# Designing a minibinder for a viral SleB domain protein

The target is a viral cell wall hydrolase SleB domain-containing protein, with the sequence: MILESILTYHLIVGAILHGPPTQLRENIVANNNEYRCAVRNLYHEGRGESIAGQAYIVKTVLNRVRDTKHPHSICKVIYQNKQFSWTHQIPKNKQQVPNKTTSEKELLKQLEALSTVVIWIDRLGWDFTQGSKFYHSTKVKPSWDYSKLEKVQIVGNHVFYRDIIKENK

The starting design is a 63-residue minibinder with three helices: SISPKAHQEMVELLLTFIVSMYRAGLINLDDTIRELEEDIKRTGSDATRDVFKDVIERLRKVQ

This is the structural model for those sequences.
Amino acid sequence: MILESILTYHLIVGAILHGPPTQLRENIVANNNEYRCAVRNLYHEGRGESIAGQAYIVKTVLNRVRDTKHPHSICKVIYQNKQFSWTHQIPKNKQQVPNKTTSEKELLKQLEALSTVVIWIDRLGWDFTQGSKFYHSTKVKPSWDYSKLEKVQIVGNHVFYRDIIKENK
Amino acid sequence: SISPKAHQEMVELLLTFIVSMYRAGLINLDDTIRELEEDIKRTGSDATRDVFKDVIERLRKVQ
Repeated sequence: MILESILTYHLIVGAILHGPPTQLRENIVANNNEYRCAVRNLYHEGRGESIAGQAYIVKTVLNRVRDTKHPHSICKVIYQNKQFSWTHQIPKNKQQVPNKTTSEKELLKQLEALSTVVIWIDRLGWDFTQGSKFYHSTKVKPSWDYSKLEKVQIVGNHVFYRDIIKENK
Repeated sequence: SISPKAHQEMVELLLTFIVSMYRAGLINLDDTIRELEEDIKRTGSDATRDVFKDVIERLRKVQ
């Protein structure tokens, strides 16, 4: 419903502004460990969010991996200092996604499927998040330099931002 | 067994992107279906496999 309308609009705008890719982009998820880092981050950042909110969270990580200003590994992006607070707030031995109860197993399956779907969409080359690389909870306002950021969308309980695009001289 | 609602939302998400790319002439649909079929073989996730199977079924009706 709302997800379909938002995604359709961004696909059309993306095609007009960026030109079409001629083939699928490389899969930047190099191995199962990188995939597991993506799923773990989604659990800690968005396990209670809607499918659209979860998709945005995963895509922002992938956008950082493809950006020259960030590490080119999902695990390195996630564990980058001061980027995802759960990585230092939660003891290392408690960071794994729970998978013992029926409810825990069902949630994990959803996060895995959603992450895989978003990774597939990333290979299509268009970005439904319009280049989003930063977000914060709607309940807080970080002390960021907002003169360098553009608000993209509020999705669920998060506000998403991208870097302001500068024109070439 | 993920909820039917979450399953359907994921099917619609992926399908929307693929169909839009195909109708814009940006991807080959048969090649895309083949790639999805290969991913089904590699996944250990029944939830992912089910989403991809439904997407493939829907894509075959687009042509």

The site on the target is largely helical and hydrophobic. It includes Ile51 and a stretch carrying Ala113, Leu114, Thr116, Val117, Trp120, Ile121, Arg123 and Leu124. Target loops add Trp126, Phe128 and the segment from His18 to Leu24.

Every structure and every effect on binding described here comes from computation, not experiment. Each step mutates the running best, which at first is the starting design.

## Step 1: Ala6 to Gly and Ile18 to Pro

In the binder's first helix, Ala6 rests against target Ile51 and Gln110, while Ile18 grazes target Leu124. Versus the running best, the double mutant is predicted to be a far weaker binder. It has no reliable bound structure. Glycine and proline both tend to destabilize helices, so either could be responsible.

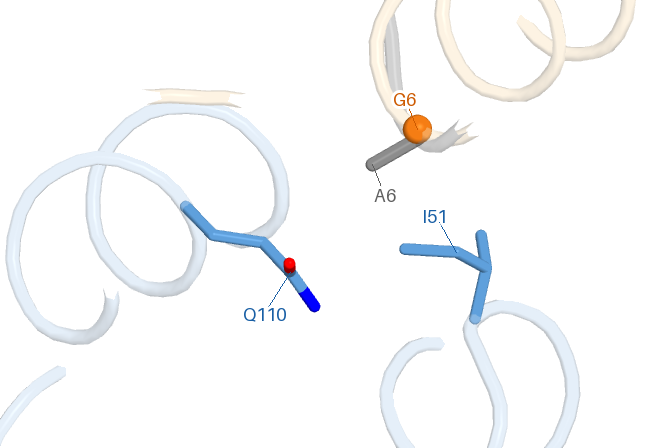
Ala6 to Gly beside target Ile51 and Gln110, overlaid on the earlier pose, with the old side chain gray, the new one orange and target residues blue. Only one of the repeated predictions is pictured each time, with dashes for its possible hydrogen bonds; some don't hold up in repeat predictions, and the text doesn't count them.

## Step 2: Glu9 to Arg

Binder Glu9, in the first helix, lies against target Ile51. With arginine here, the binder is expected to bind much less strongly. No convincing complex emerges. The mutation reverses a charge and adds length, but the original contact does not explain so large a loss.

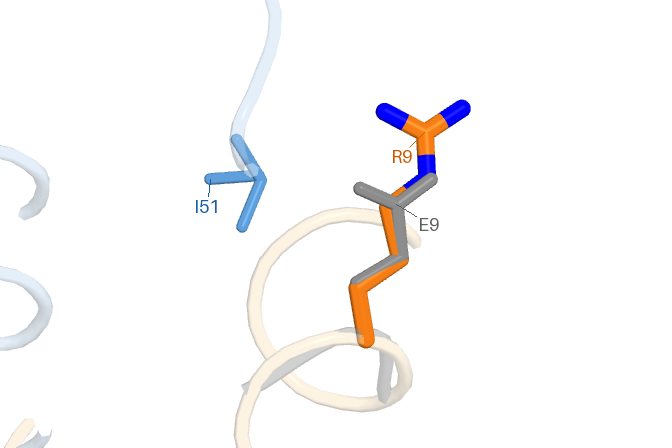
Glu9 to Arg near target Ile51, overlaid on the earlier pose.

## Step 3: Phe17 to Ile and Leu36 to Arg

Binder Phe17, in the first helix, meets target Ile121 and Phe128, and Leu36, in the second, meets target Trp120. On this prediction, the pair would make binding far weaker. The variant's placement is uncertain. Losing an aromatic ring and putting a charge into hydrophobic packing are both plausible causes.

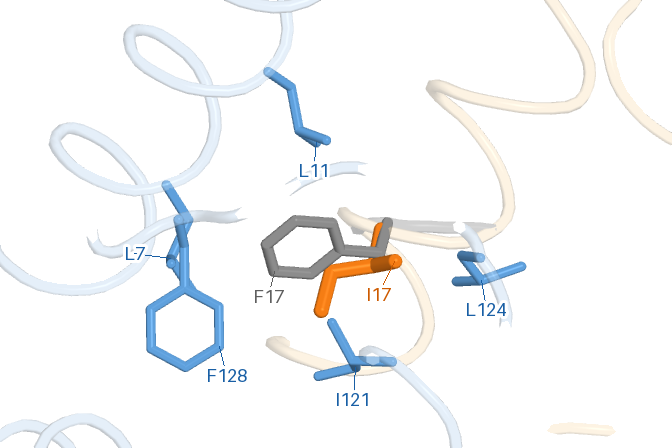
Phe17 to Ile among target Ile121, Leu124 and Phe128, overlaid on the earlier pose.

## Step 4: Asp39 to Ala

From the second helix, binder Asp39 forms a hydrogen bond with target Trp120. If it becomes alanine, predicted binding is much poorer. No dependable pose remains. A methyl group cannot accept a hydrogen bond, which suggests that this polar link helps position the binder.

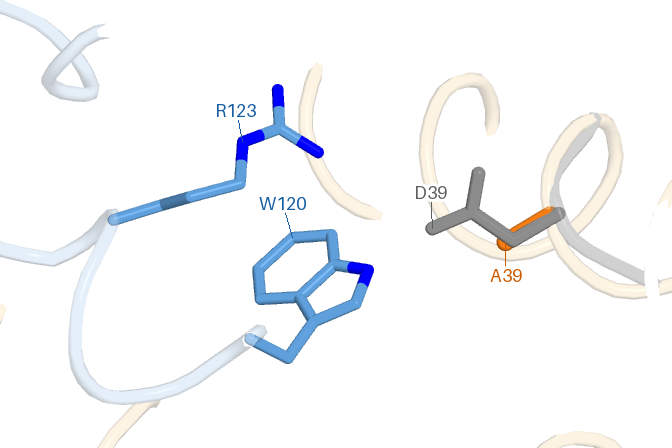
Asp39 to Ala beside target Trp120 and Arg123, overlaid on the earlier pose.

## Step 5: Phe52 to Ser

Binder Phe52 reaches from the third helix to target Thr116 and Trp120. In this model, serine appears to leave the binder far worse at binding. It no longer docks convincingly. A small polar side chain probably leaves a gap where the ring covers the target helix.

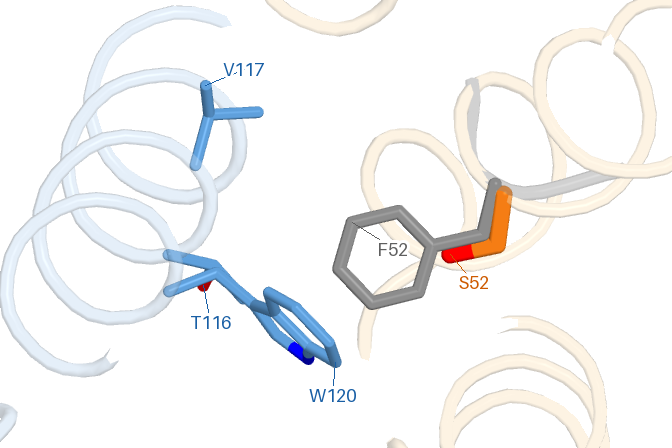
Phe52 to Ser facing target Thr116, Val117 and Trp120, overlaid on the earlier pose.

## Step 6: Glu35 to Gln

Binder Glu35, in the second helix, touches target Leu24 and Trp120 and forms a salt bridge with target Arg123. Basically, glutamine pushes predicted binding sharply downward. The bound arrangement becomes uncertain. Glutamine is about the same size but neutral, so the lost charge is the likely cause.

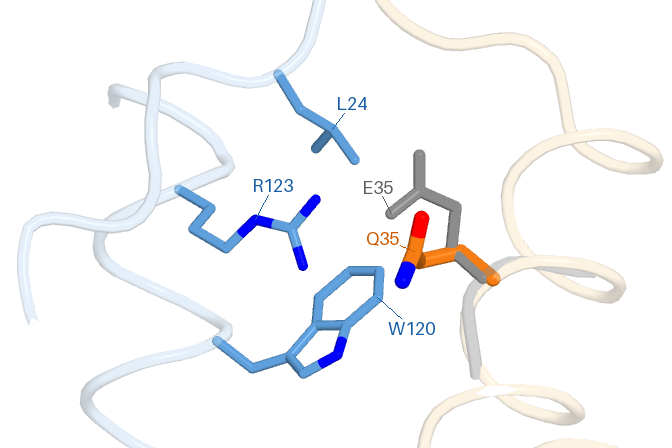
Glu35 to Gln near target Leu24, Trp120 and Arg123, overlaid on the earlier pose.

## Step 7: Leu14 to Ile

Binder Leu14, in the first helix, only brushes target Val117, Trp120 and Ile121. Versus the running best, the isoleucine variant is predicted to be much the weaker binder. Its pose is unreliable. Such light contacts explain little, though isoleucine branches closer to the backbone and may disturb the helix or its packing.

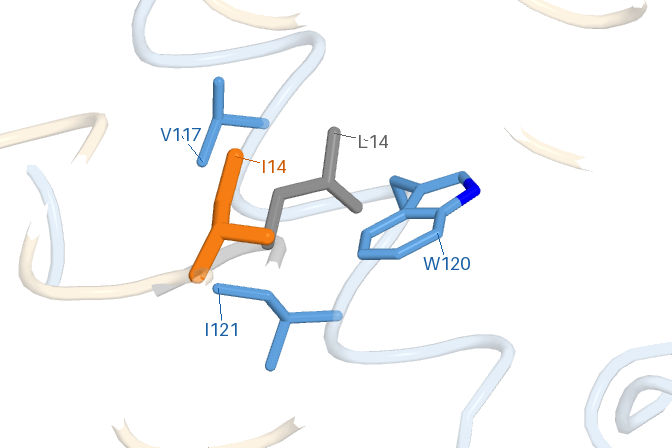
Leu14 to Ile opposite target Val117, Trp120 and Ile121.

## Step 8: Ile18 to Ser

Binder Ile18, with its marginal contact to target Leu124, now changes alone. With serine, the binder is expected to bind far less strongly. No trustworthy complex results. Isoleucine may support the binder's own core or shield the interface edge, and either role would also fit the proline result in step 1.

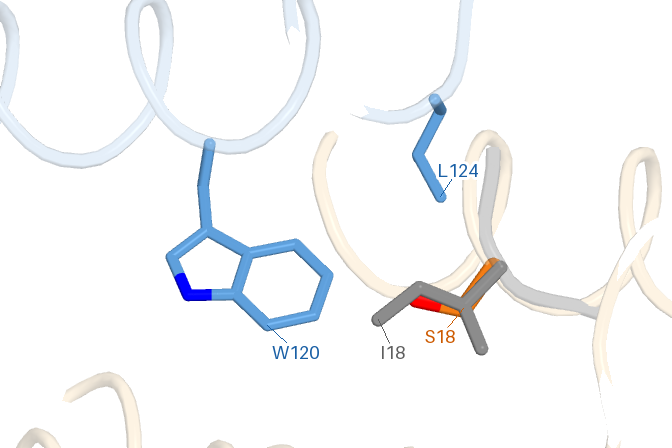
Ile18 to Ser near target Trp120 and Leu124, overlaid on the earlier pose.

## Step 9: Leu14 to Tyr and Leu26 to Phe

Binder Leu14 skims target Val117, Trp120 and Ile121, and Leu26, in the loop after the first helix, leans on target Pro20. On this prediction, the two aromatic replacements would weaken binding greatly. The binder finds no clear placement. Step 7 suggests that position 14 is sensitive to shape, but Phe26 may also contribute.

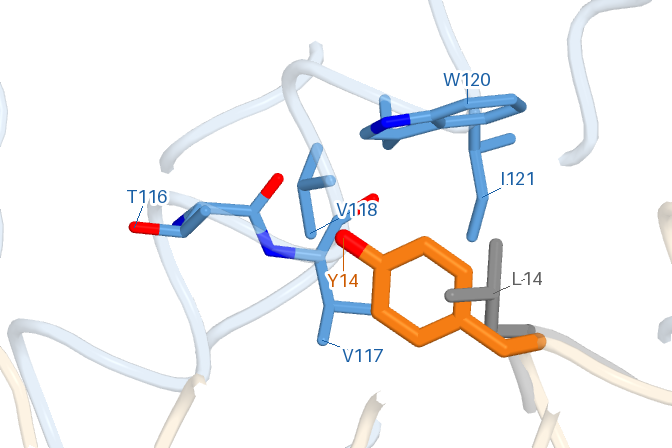
Leu14 to Tyr opposite target Val117, Trp120 and Ile121, overlaid on the earlier pose.

## Step 10: Met10 to Trp

Binder Met10, in the first helix, nestles among target Ile51, Gln110, Ala113 and Leu114. If tryptophan replaces it, the computed binding is far poorer. There is no credible pose. The rigid double ring is probably too bulky for a space that suits a slender chain.

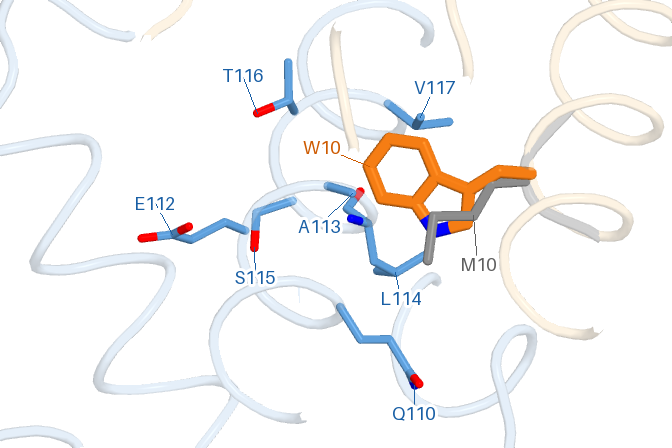
Met10 to Trp among target Gln110, Ala113, Leu114 and Val117, overlaid on the earlier pose.

## Step 11: Leu13 to Glu and Ser20 to Ala

In the binder's first helix, Leu13 contacts target Val117 and Ile121, while Ser20 has no persistent partner on the target. In this model, the pair appears to leave the binder much worse at binding. No well-defined complex forms. Burying a carboxylate against hydrocarbon is costly, making Glu13 the likelier cause, though it is not tested alone.

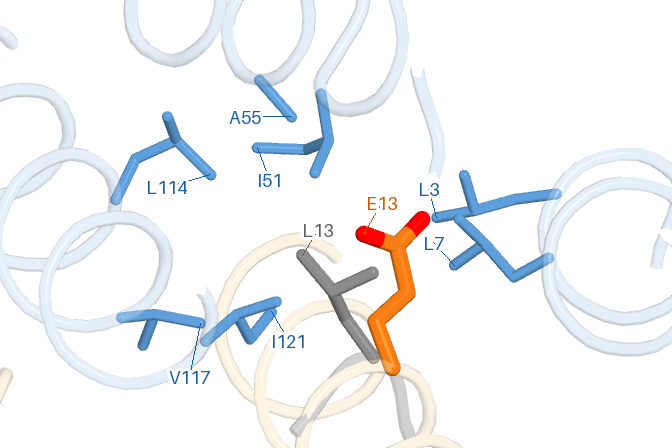
Leu13 to Glu near target Ile51, Val117 and Ile121, overlaid on the earlier pose.

## Step 12: Glu35 to Phe

Binder Glu35 lies against target Leu24 and Trp120 while pairing with target Arg123. Basically, phenylalanine sends predicted binding steeply downward. The pose is again in doubt. Like glutamine, phenylalanine cannot form the salt bridge, and a larger hydrophobic surface seems to be no substitute.

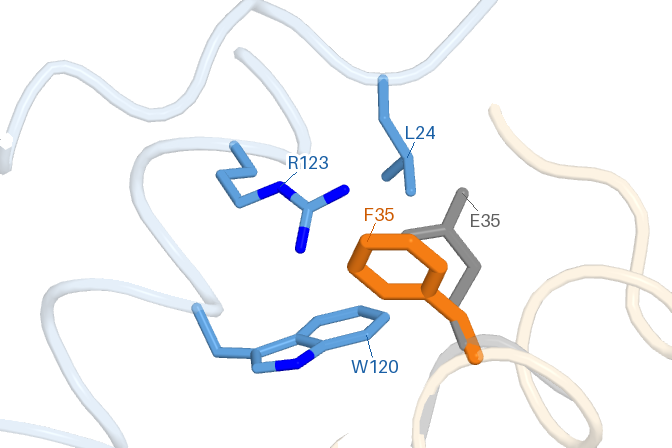
Glu35 to Phe near target Leu24, Trp120 and Arg123, overlaid on the earlier pose.

## Step 13: Leu36 to Val

Binder Leu36 presses against target Trp120. Versus the running best, the valine variant is predicted to be a far weaker binder. Val36 still touches Trp120. Elsewhere, binder Phe17 trades target Phe128 for Leu124, and binder Asp39 gains a salt bridge with target Arg123. The shorter side chain may shift the whole interface, so a new salt bridge need not mean a better fit.

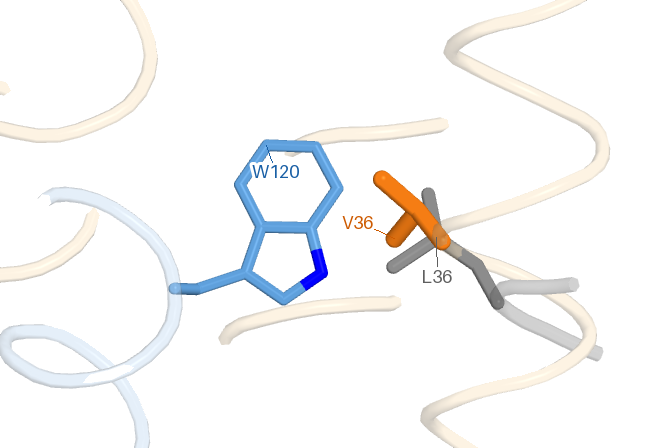
Leu36 to Val against target Trp120.

## Step 14: Phe17 to Leu

Binder Phe17 sits against target Ile121 and Phe128. With leucine, the binder is expected to bind much less strongly. It lacks a reliable pose. Together with the isoleucine in step 3, this suggests that hydrophobicity is not enough and that the ring's reach and flat shape matter.

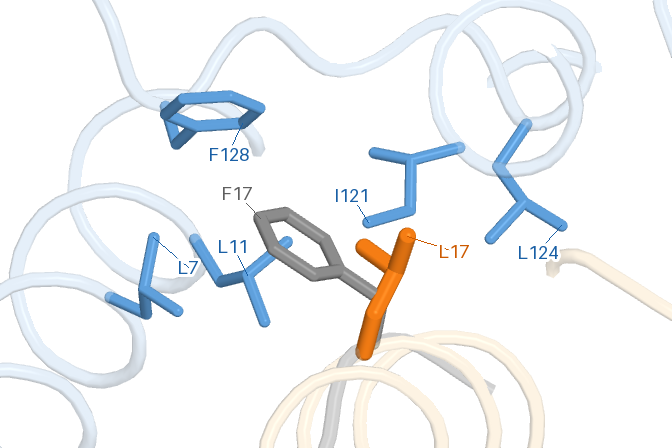
Phe17 to Leu among target Leu7, Ile121 and Phe128, overlaid on the earlier pose.

## Step 15: Ala24 to Gln and Leu26 to Arg

Binder Ala24, late in the first helix, makes no lasting target contact, and binder Leu26 rests on target Pro20. On this prediction, the pair would make binding far stronger. The variant becomes the running best, carrying both mutations forward.

Gln24 also has no lasting contact, and Arg26 still rests on Pro20, so the contacts do not explain the gain. Long polar side chains may suit this edge of the interface, but neither mutation can be credited alone.

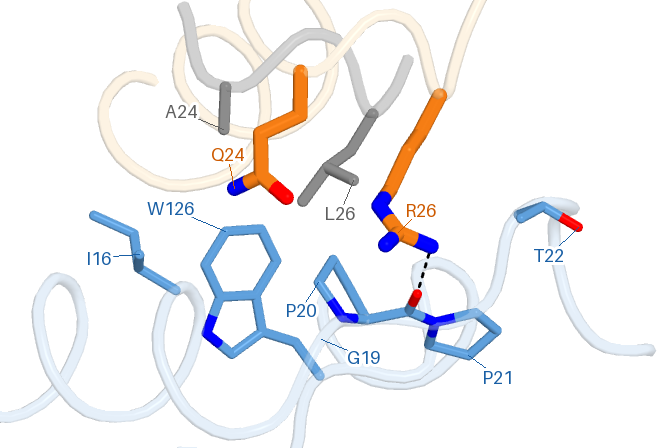
Leu26 to Arg and Ala24 to Gln near target Gly19, Pro20, Pro21, Thr22 and Trp126.

## Step 16: Leu13 to Met and Ser20 to Ala

In the new running best, binder Leu13 touches target Ile121, and binder Ser20 has no regular contact. If both mutations are made, predicted binding is comparable, and neither is kept. Met13 reaches target Ala55 as well as Ile121, Ala20 stays unengaged, and binder Met10 loses target Ile51. Since Ala20 is tolerated here, the loss in step 11 probably reflects the charge at position 13.

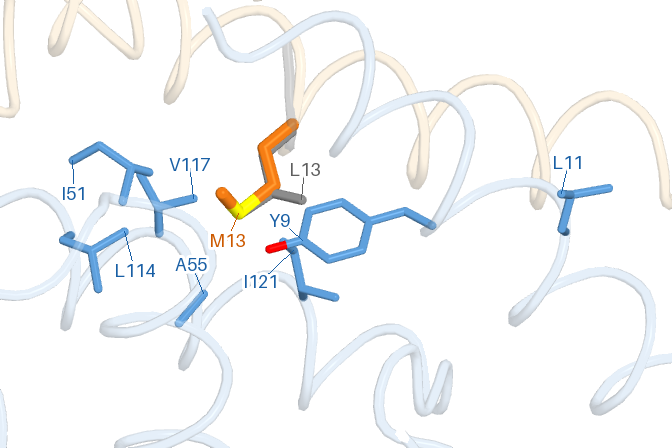
Leu13 to Met near target Ile51, Ala55, Val117 and Ile121.

## Step 17: Met21 to Lys

Binder Met21, in the first helix, lies against target Leu124 and Trp126. In this model, lysine appears to leave the binder better at binding, and this variant becomes the running best.

Lys21 keeps both contacts and adds a hydrogen bond to the backbone of target Leu124. Binder Leu13 regains target Val117, and binder Phe17 gains a backbone hydrogen bond to target Trp126. Lysine probably works because its hydrocarbon stem packs much as methionine does, while its amino tip can bond to a backbone carbonyl.

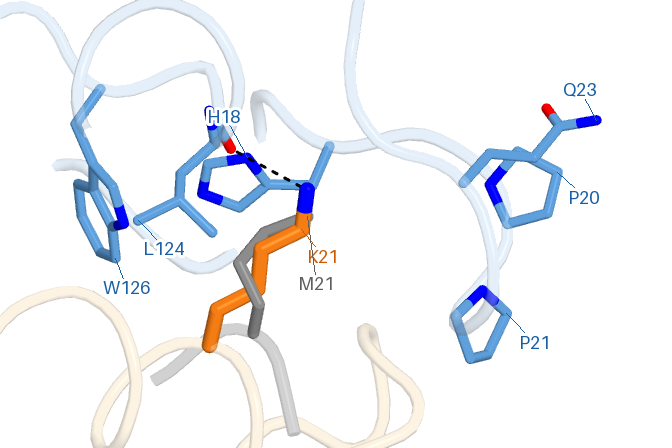
Met21 to Lys near target His18, Pro20, Leu124 and Trp126.

## Step 18: Thr32 to Ile

Binder Thr32, in the second helix, touches target Trp120. Basically, isoleucine leaves predicted binding about where it is, and the mutation is not kept. Ile32 retains Trp120 and adds target Leu24. Both side chains branch next to the backbone, so the shape may be similar enough, with the extra contact worth little.

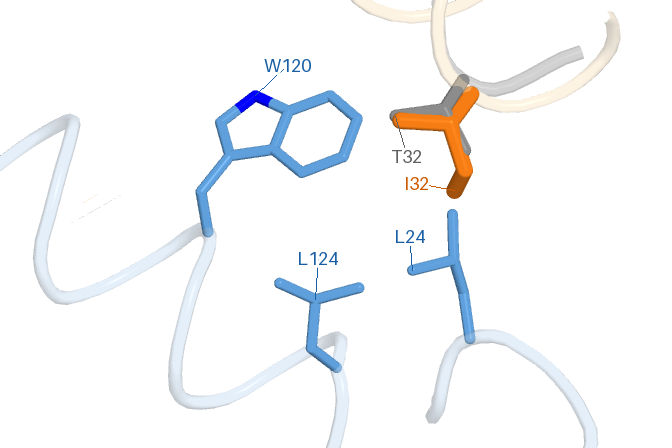
Thr32 to Ile beside target Leu24, Trp120 and Leu124.

## Step 19: Met10 to Leu

Binder Met10 now contacts target Ile51, Ala113 and Leu114. Versus the running best, the leucine variant is predicted to be about as good a binder, and it is not kept. Leu10 holds these contacts and adds target Val117. Binder Ser3 gains a backbone hydrogen bond to target Glu106, while binder Ala6 and Ala47 lose target Ile51 and Lys109, respectively. Given the tryptophan result, this space seems to want a medium-sized hydrophobic side chain.

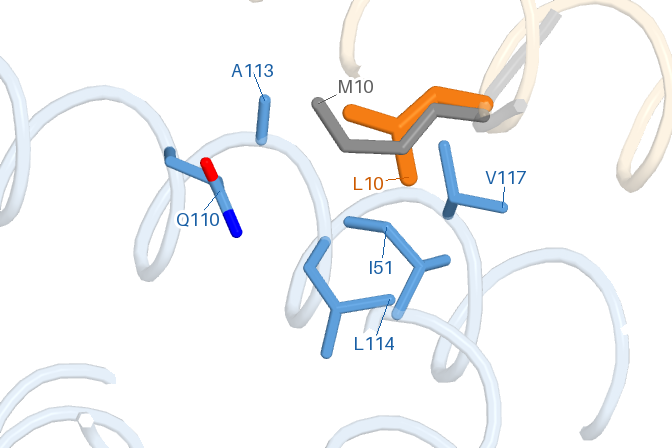
Met10 to Leu among target Ile51, Ala113, Leu114 and Val117.

## The overall best design

The best design comes from step 17 and has the sequence: SISPKAHQEMVELLLTFIVSKYRQGRINLDDTIRELEEDIKRTGSDATRDVFKDVIERLRKVQ

It carries Met21 to Lys, Ala24 to Gln and Leu26 to Arg, and is predicted to bind far better than the start. In its confidently modelled complex, binder Gln24 touches target Gly14, and binder Arg26 lies against target His18 and hydrogen bonds to its backbone. Neither contact is seen in step 15, so they only hint at the reason for that gain.

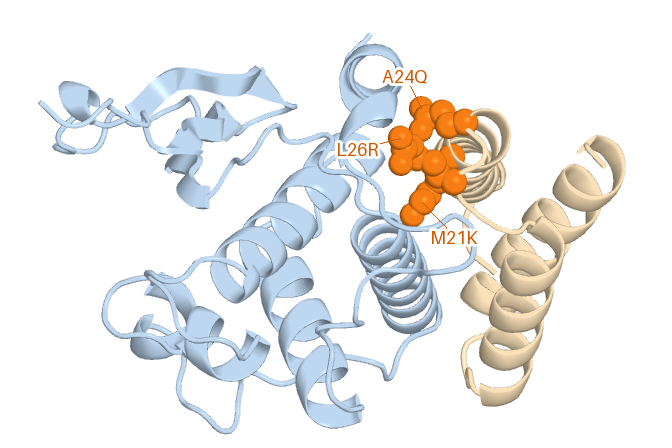
The final complex, with the target pale blue, the binder pale orange and the side chains that differ from the start as orange spheres.

## What this target wants from a binder

The predictions favor closely fitted hydrophobic side chains along the binder's first helix: methionine or leucine at 10 and 13, leucine at 14, phenylalanine at 17 and isoleucine at 18. These cover the target from Ile51 and Ala113 to Leu124 and Phe128. Binder Glu9 is also preferred over arginine.

Around target Trp120, they favor binder Leu36 and Phe52 for packing, Asp39 for its hydrogen bond and Glu35 for its salt bridge to target Arg123. Binder position 32 accepts threonine or isoleucine.

The predicted gains come near the target's loops, from long side chains with polar tips: binder Lys21, and Gln24 together with Arg26.

The predictions argue against excess bulk at binder position 10, smaller side chains at 17, 18, 36 and 52, and loss of the acids at 35 and 39. Buried charges and helix-breaking residues also look risky, although they are tested only alongside other mutations. Even a conservative swap, such as Leu14 to Ile, can carry a large predicted cost.